The target is a DUF2059 domain-containing protein from Candidatus Magasanikbacteria, possibly a single domain of it.

Target sequence: MLQQPRQFSFLESTIYAMMDEAGLSAMSEETMNQFLPQFVAEAERRIGLAYTALLDEKGAEAFAALFEGDDISPADIQAFLEAHVPKYQTIAQNTLNDFAKEFKTAVAEIE

Starting nanobody (numbered sequentially, like the target): QVQLVESGGGLVQAGGTLKLSCAASGSISDLDVMAWYRQAPGKQRELVASIFSNGKTNYADSVKGRFTISKDNAENTLYLRMNSLKPEDTAVYYCKAVRIRGSRLTFYWGQGTQVTVSS

Here is the predicted structure of the unmutated complex.
């Protein structure tokens, strides 16, 4: 799973806000800490898939080469995205908006 | 540990303005989210407004255009300016702060301040 670029350092806060705004504000600190990591991981997975879905052949080759190395730094990931995923910030934002919409719908159906 | 103390509540006539303050016992610059909640008698506590460390804000639909959340990191204080107050804004208003480290969060709550809007 691709790590978020530096400009998305607030992913955890964004996911928290999504949960709180969907009406989960009554959740205890303990319960929130049980679920937050799972939703952050899912958001990261969706963003990573959205990035890989847009790679051309050169991008797919660079992606495969990136993960064959011993260490992958946040800077390496950012350089990859800047080179191979135009508008990656917008793609991440749109993915998070879609995730939030699906989340809100799912919570409302539990009612 | 961060302690939060609200002030600025009181009785006001409909159409009036109040400014709530929430003083923190320590620096608020490392808090990821600060927010105002309210609870009216017999109702569940609801989010009113939130502000993120980057300055982004969100508001409940019922208060958009009337309320403004802000913070002052130098004074370690969160604010809620409430304009065009309505009787349905009557509630105890609570300050909340959230610290997130990794995927773990810690909640801090104030004790609340009463706002009463008379018709």
């Amino acid at each position: 799973m691709l790590q978020q670029p530096r400009q998305f350092s607030f992913l955890e806060s964004t996911i928290y806000a999504m949960m709180d705004e969907a009406g989960l504000s009554a959740m205890s600190e303990e319960t929130m800490n049980q679920f937050l990591p799972q939703f952050v991981a899912e958001a990261e997975r969706r963003i990573g898939l959205a990035y890989t879905a847009l790679l051309d052949e050169k991008g797919a080759e660079a992606f495969a080469a990136l993960f064959e190395g011993d260490d992958i730094s946040p800077a390496d990931i950012q350089a990859f995205l800047e080179a191979h995923v135009p508008k990656y910030q917008t793609i991440a934002q749109n993915t998070l908006n879609d995730f939030a919409k699906e989340f809100k719908t799912a919570v409302a159906e539990i009612e | 540990q961060v302690q939060l103390v609200e002030s600025g509540g009181g009785l006001v006539q409909a159409g009036g303005t109040l400014k709530l303050s929430c003083a923190a016992s320590g620096s608020i610059s490392d808090l990821d989210v600060m927010a105002w909640y309210r609870q009216a008698p017999g109702k569940q506590r609801e989010l009113v407004a939130s502000i993120f460390s980057n300055g982004k804000t969100n508001y409940a639909d019922s208060v958009k255009g009337r309320f403004t959340i802000s913070k002052d990191n130098a004074e370690n204080t969160l604010y809620l300016r409430m304009n065009s107050l309505k009787p349905e804004d009557t509630a105890v208003y609570y300050c909340k702060a959230v610290r997130i480290r990794g995927s773990r969060l810690t909640f801090y709550w104030g004790q609340g301040t009463q706002v009463t809007v008379s018709s």

All structures and effects here are a model's predictions, plausible but untested by experiment.

## Variant 1: two asparagines in CDR3

Swapping Leu105Asn and Phe107Asn into the starting nanobody, the first reference, lowers predicted affinity. Leu105 lies against the target's Tyr16, Met32 and Leu36, and Phe107 against its Ser28, Glu29 and Met32. The variant has no reliable pose. Polar amides may suit this largely greasy patch poorly, though either swap could be responsible.

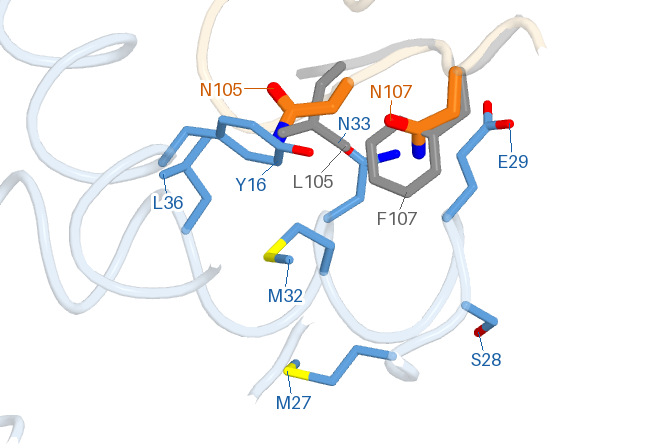
Leu105Asn and Phe107Asn, overlaid on the reference pose near target Tyr16, Met32 and Leu36, with old side chains gray, new ones orange and target residues blue. Here and below, any dashes link polar atoms that lie close in one sampled model; the discussion ignores those that don't recur across predictions.

## Variant 2: leucine at 102

With Gly102Leu in CDR3, predicted affinity falls. The glycine only grazes the target's Glu12, and the leucine variant cannot be placed with confidence, so the contacts leave the loss unexplained.

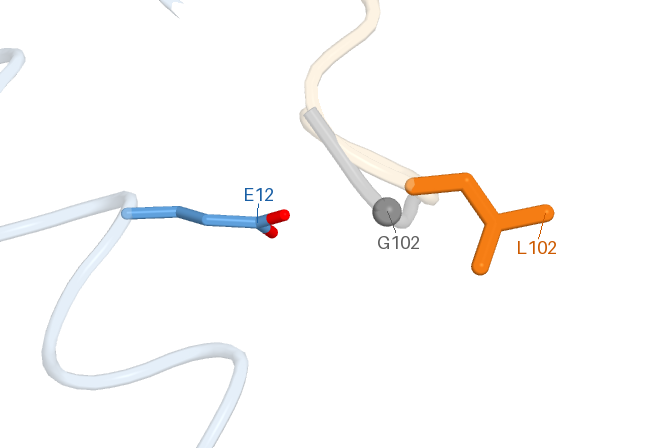
Gly102Leu beside target Glu12.

## Variant 3: positions 58 and 107

Asn58Gly in CDR2 and Phe107His in CDR3 together reduce predicted affinity. Asn58 hardly reaches the target's Glu21, whereas Phe107 covers its Ser28, Glu29 and Met32. No dependable pose emerges. A more polar ring may fit that surface less well, but the glycine could also contribute.

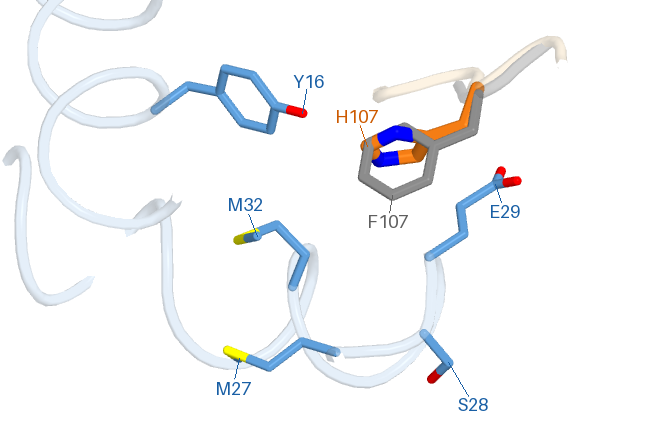
Phe107His, overlaid on the reference pose by target Ser28, Glu29 and Met32.

## Variant 4: positions 52 and 102

Phe52Tyr in CDR2, paired with Gly102Asp, raises predicted affinity sharply. Phe52 rests on the target's Ala17; tyrosine keeps that contact, adds the target's Tyr16 and hydrogen-bonds to its Asp20. Asp102 still only brushes target Glu12, but the neighbouring binder Ser103 gains a backbone hydrogen bond to it. A hydroxyl meeting a carboxylate is a plausible source of the gain, although the swaps are not separated. Both enter the reference.

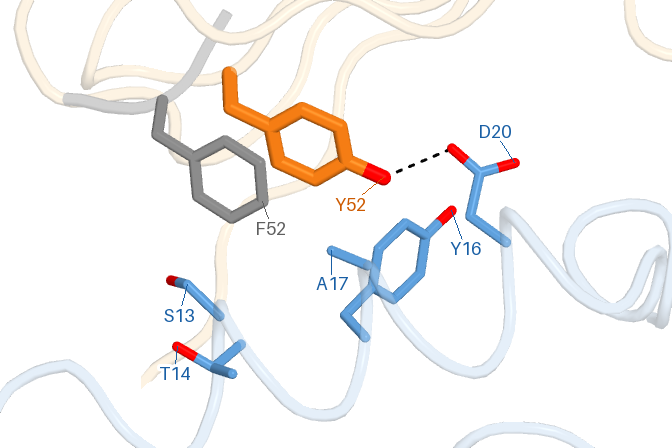
Phe52Tyr near target Tyr16, Ala17 and Asp20.

## Variant 5: positions 32 and 98

Predicted affinity falls steeply with Asp32Tyr in CDR1 and Val98Ile in CDR3. In the reference, Asp32 skims the target's Ser13 and Val98 sits against its Tyr16. Both replacements are larger, so crowding is possible, but without a trustworthy pose the cause stays open.

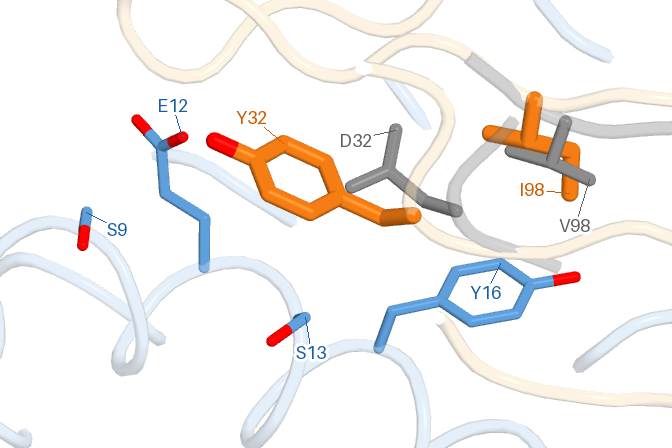
Asp32Tyr and Val98Ile near target Ser13 and Tyr16.

## Variant 6: positions 32 and 101

Combining Asp32Pro with Arg101Phe in CDR3 brings a large fall in predicted affinity. Proline grazes the target's Ser13 as aspartate does, while phenylalanine loses arginine's faint contact with its Glu12. Binder Tyr52 leaves target Tyr16, and framework Leu47 picks up target Ser25. These modest shifts hardly explain the loss; proline may strain CDR1, or a positive charge near Glu12 may be missed.

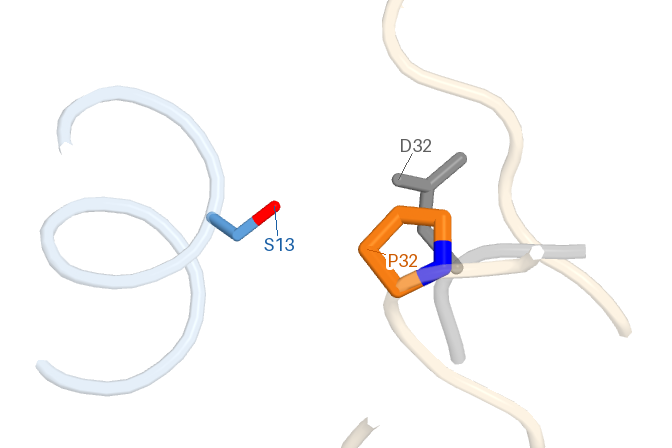
Asp32Pro beside target Ser13.

## Variant 7: positions 33 and 103

Val33Ser in CDR1 and Ser103Val in CDR3 lift predicted affinity. Ser33 stays against the target's Tyr16. Val103 gives up serine's side-chain hydrogen bond to target Glu12 but keeps the backbone one, and its packing extends from Glu12 and Pro37 to the target's Leu36 and Val40, a nonpolar patch that should suit valine. Binder Ile100 also reaches Leu36, and Tyr52 settles against target Asp20 and Glu21. Either swap may help, and the reference takes both.

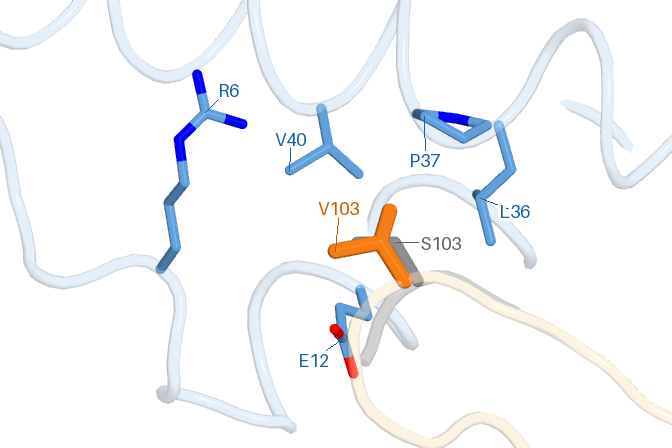
Ser103Val among target Glu12, Leu36, Pro37 and Val40.

## Variant 8: asparagine at 50

Ser50Asn alone, in CDR2, cuts predicted affinity heavily. Both side chains hydrogen-bond to the target's Asp20. Binder Asn58 loses its packing on target Glu21, while Asp32 gains some on target Ser13. Since the bond survives, the longer amide may simply be too big here.

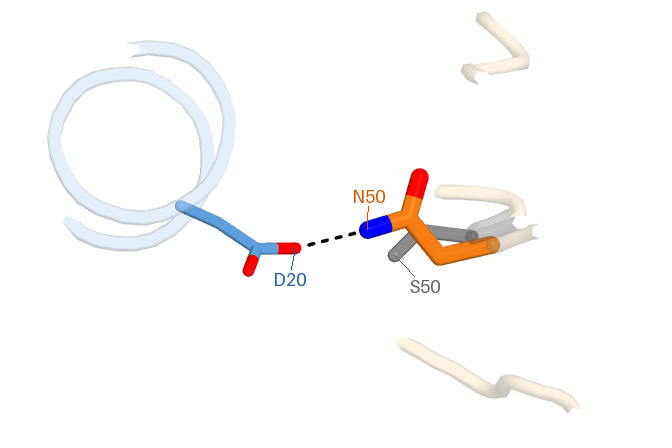
Ser50Asn beside target Asp20.

## Variant 9: positions 52 and 100

With Tyr52Trp and the CDR3 swap Ile100Val, predicted affinity falls a long way. Tryptophan gains the target's Tyr16 but loses its Glu21 and the hydrogen bond to its Asp20. The shorter valine no longer reaches target Leu36. Binder Ser33 trades packing on Tyr16 for a hydrogen bond, while Ser50 loses its bond to Asp20 and framework Tyr37 its bond to the target's Ser25 backbone. The bulkier ring may unsettle this whole polar network, though valine could share the blame.

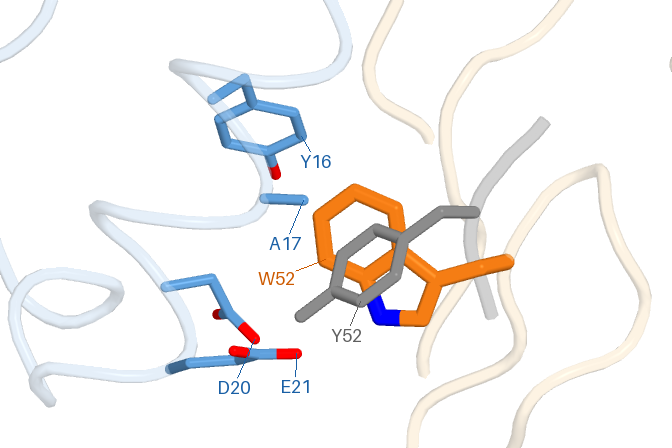
Tyr52Trp near target Tyr16, Ala17, Asp20 and Glu21.

## Variant 10: alanine at 105

Predicted affinity rises with Leu105Ala, which joins the reference. Leucine's packing on the target's Tyr16, Met32, Asn33 and Leu36 disappears, but the backbone hydrogen bond to Asn33 remains, and binder Phe107 now reaches Tyr16. The leucine's bulk is evidently dispensable, and removing it may let the phenylalanine seat better.

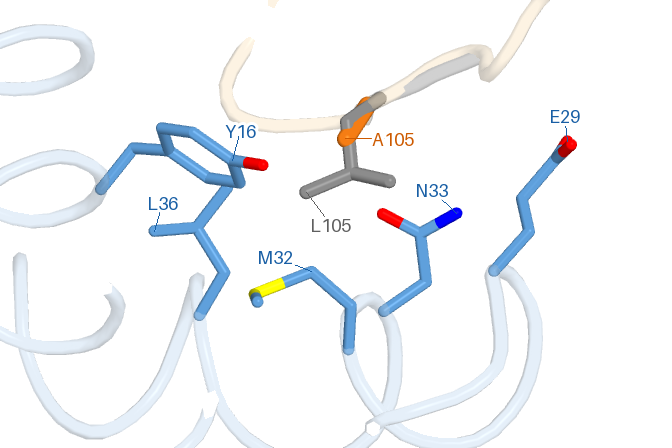
Leu105Ala near target Tyr16, Met32, Asn33 and Leu36.

## Variant 11: positions 52 and 106

Tyr52Phe, together with Thr106Ala in CDR3, sends predicted affinity far down. Phenylalanine loses the hydrogen bond to the target's Asp20 and the contact with its Glu21, while gaining Tyr16. Position 106 scarcely meets target Glu29 in either form. Binder Asn58 now bonds to Asp20, but Leu47 leaves target Ser25 and Val103 leaves target Leu36. This supports a role for the tyrosine hydroxyl without isolating it.

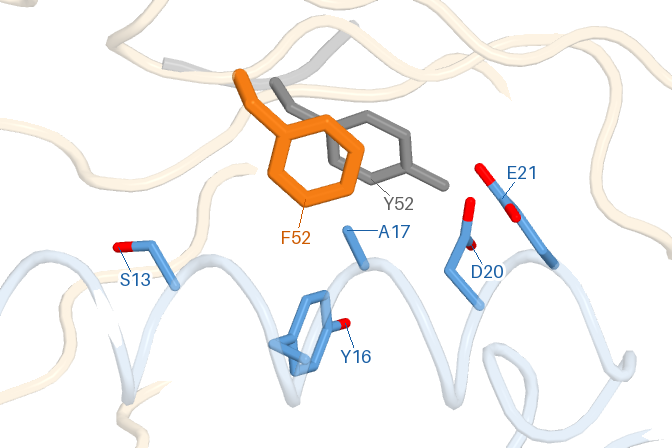
Tyr52Phe near target Tyr16, Ala17, Asp20 and Glu21.

## Variant 12: isoleucine at 33

Ser33Ile lowers predicted affinity. Isoleucine touches the target's Tyr16 just as serine does, but binder Tyr52 loses the packing on target Asp20 and Glu21 that appeared in variant 7. A small residue at 33 probably leaves the tyrosine room to settle.

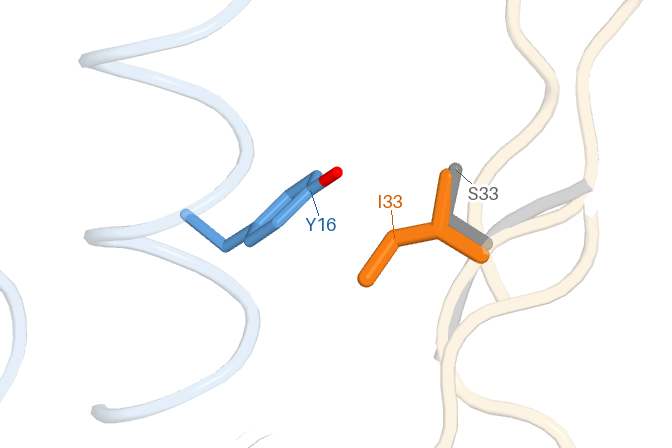
Ser33Ile against target Tyr16.

## Variant 13: methionine at 100

On swapping in Ile100Met, predicted affinity falls. Methionine meets the same target residues, Glu12, Tyr16 and Leu36, although binder Ser33 loses touch with Tyr16. The contacts say little more; the stiffer, branched isoleucine may fill the space better.

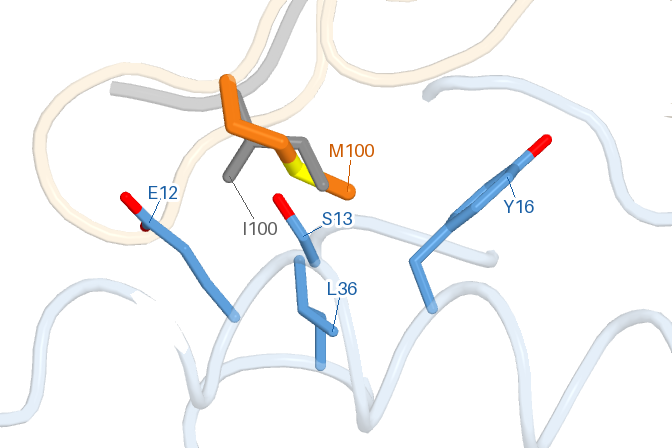
Ile100Met among target Glu12, Tyr16 and Leu36.

## Variant 14: positions 33 and 103

A large drop in predicted affinity follows Ser33Leu and Val103Ile. Ile103 reproduces valine's contacts with the target's Glu12, Leu36, Pro37 and Val40, and Leu33 still meets its Tyr16. Binder Tyr52 again loses its packing on target Asp20 and Glu21. That repeat points to bulk at 33, though the larger residue at 103 may add to the cost.

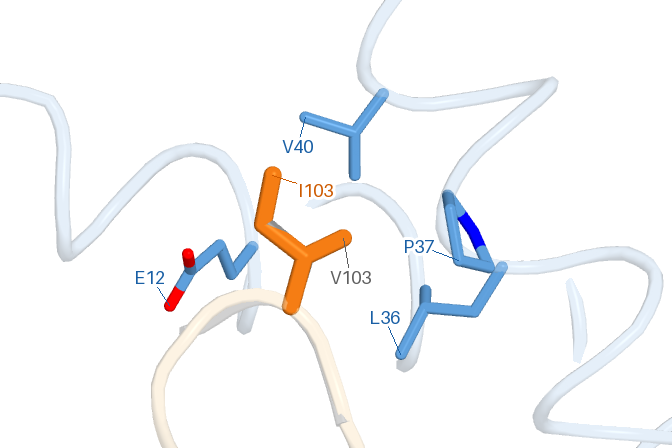
Val103Ile among target Glu12, Leu36, Pro37 and Val40.

## Variant 15: positions 32 and 56

Asp32Asn with the CDR2 swap Lys56Leu reduces predicted affinity. Asparagine preserves the hydrogen bond that Asp32 by now makes to the target's Ser13. Leucine, being uncharged, cannot replace lysine's salt bridge to target Glu21 and finds no lasting contact, making it the likelier cause.

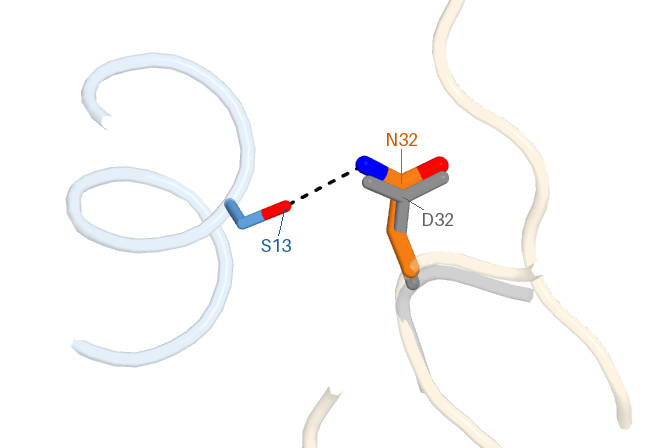
Asp32Asn beside target Ser13.

## Variant 16: positions 57 and 107

Predicted affinity falls when Thr57Lys in CDR2 accompanies Phe107Asn. Lysine, like threonine, only skims the target's Glu21. Asn107 still touches target Glu29 but loses the backbone hydrogen bond to it, along with the ring's packing on target Tyr16, Ser28 and Met32. The missing ring probably matters most.

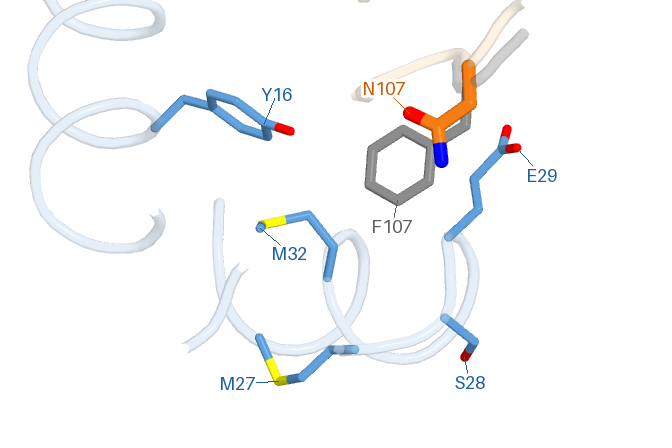
Phe107Asn near target Tyr16, Ser28, Glu29 and Met32.

## Variant 17: positions 50 and 107

Ser50Arg plus Phe107Leu makes predicted affinity fall sharply, and no credible pose remains. The reference's Ser50 bonds to the target's Asp20, and its Phe107 spans target Tyr16, Ser28, Glu29 and Met32. Arginine complements Asp20 in charge but may not fit where even asparagine is costly, and leucine lacks the flat ring. Their shares cannot be separated.

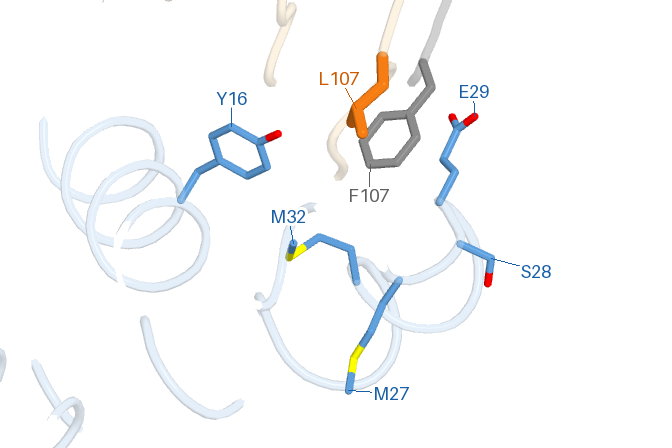
Phe107Leu near target Tyr16, Ser28, Glu29 and Met32.

## The resulting design

The best design is variant 10, carrying Val33Ser, Phe52Tyr, Gly102Asp, Ser103Val and Leu105Ala. Its predicted affinity is far above the starting nanobody's, and its interface is modelled with confidence.

Final sequence: QVQLVESGGGLVQAGGTLKLSCAASGSISDLDSMAWYRQAPGKQRELVASIYSNGKTNYADSVKGRFTISKDNAENTLYLRMNSLKPEDTAVYYCKAVRIRDVRATFYWGQGTQVTVSS

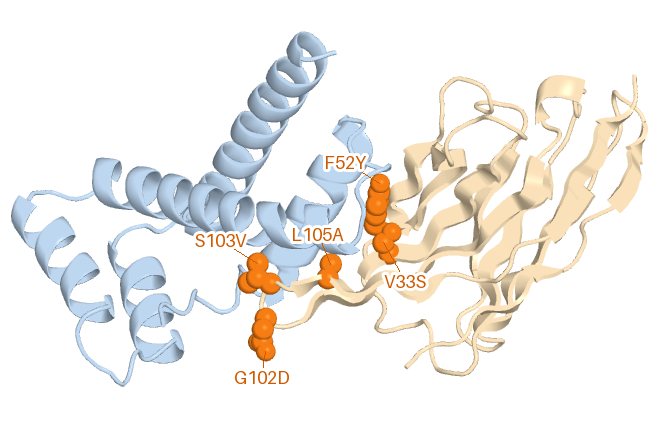
The final complex, with the target pale blue, the binder pale orange and side chains that differ from the start as orange spheres.

## What this target wants

Around the target's Tyr16, Met32, Leu36 and Val40, the predictions favor well-fitted nonpolar side chains from CDR3: Val98, Ile100, Val103 and the ring of Phe107. The binder's backbone at 103, 105 and 107 hydrogen-bonds to target Glu12, Asn33 and Glu29 respectively, and at 105 alanine does better than leucine.

At the target's acidic Asp20 and Glu21, they favor polar partners from CDR2: the hydroxyls of Ser50 and Tyr52, and the positive charge of Lys56. Binder Asp32, Tyr37 and Lys96 add hydrogen bonds to target Ser13, Ser25 and Tyr16 respectively.

The models argue against extra bulk at binder positions 33 and 50, methionine at 100 and leucine at 102. Replacing Tyr52, Lys56 or Phe107 also looks costly, although that evidence comes only from paired swaps.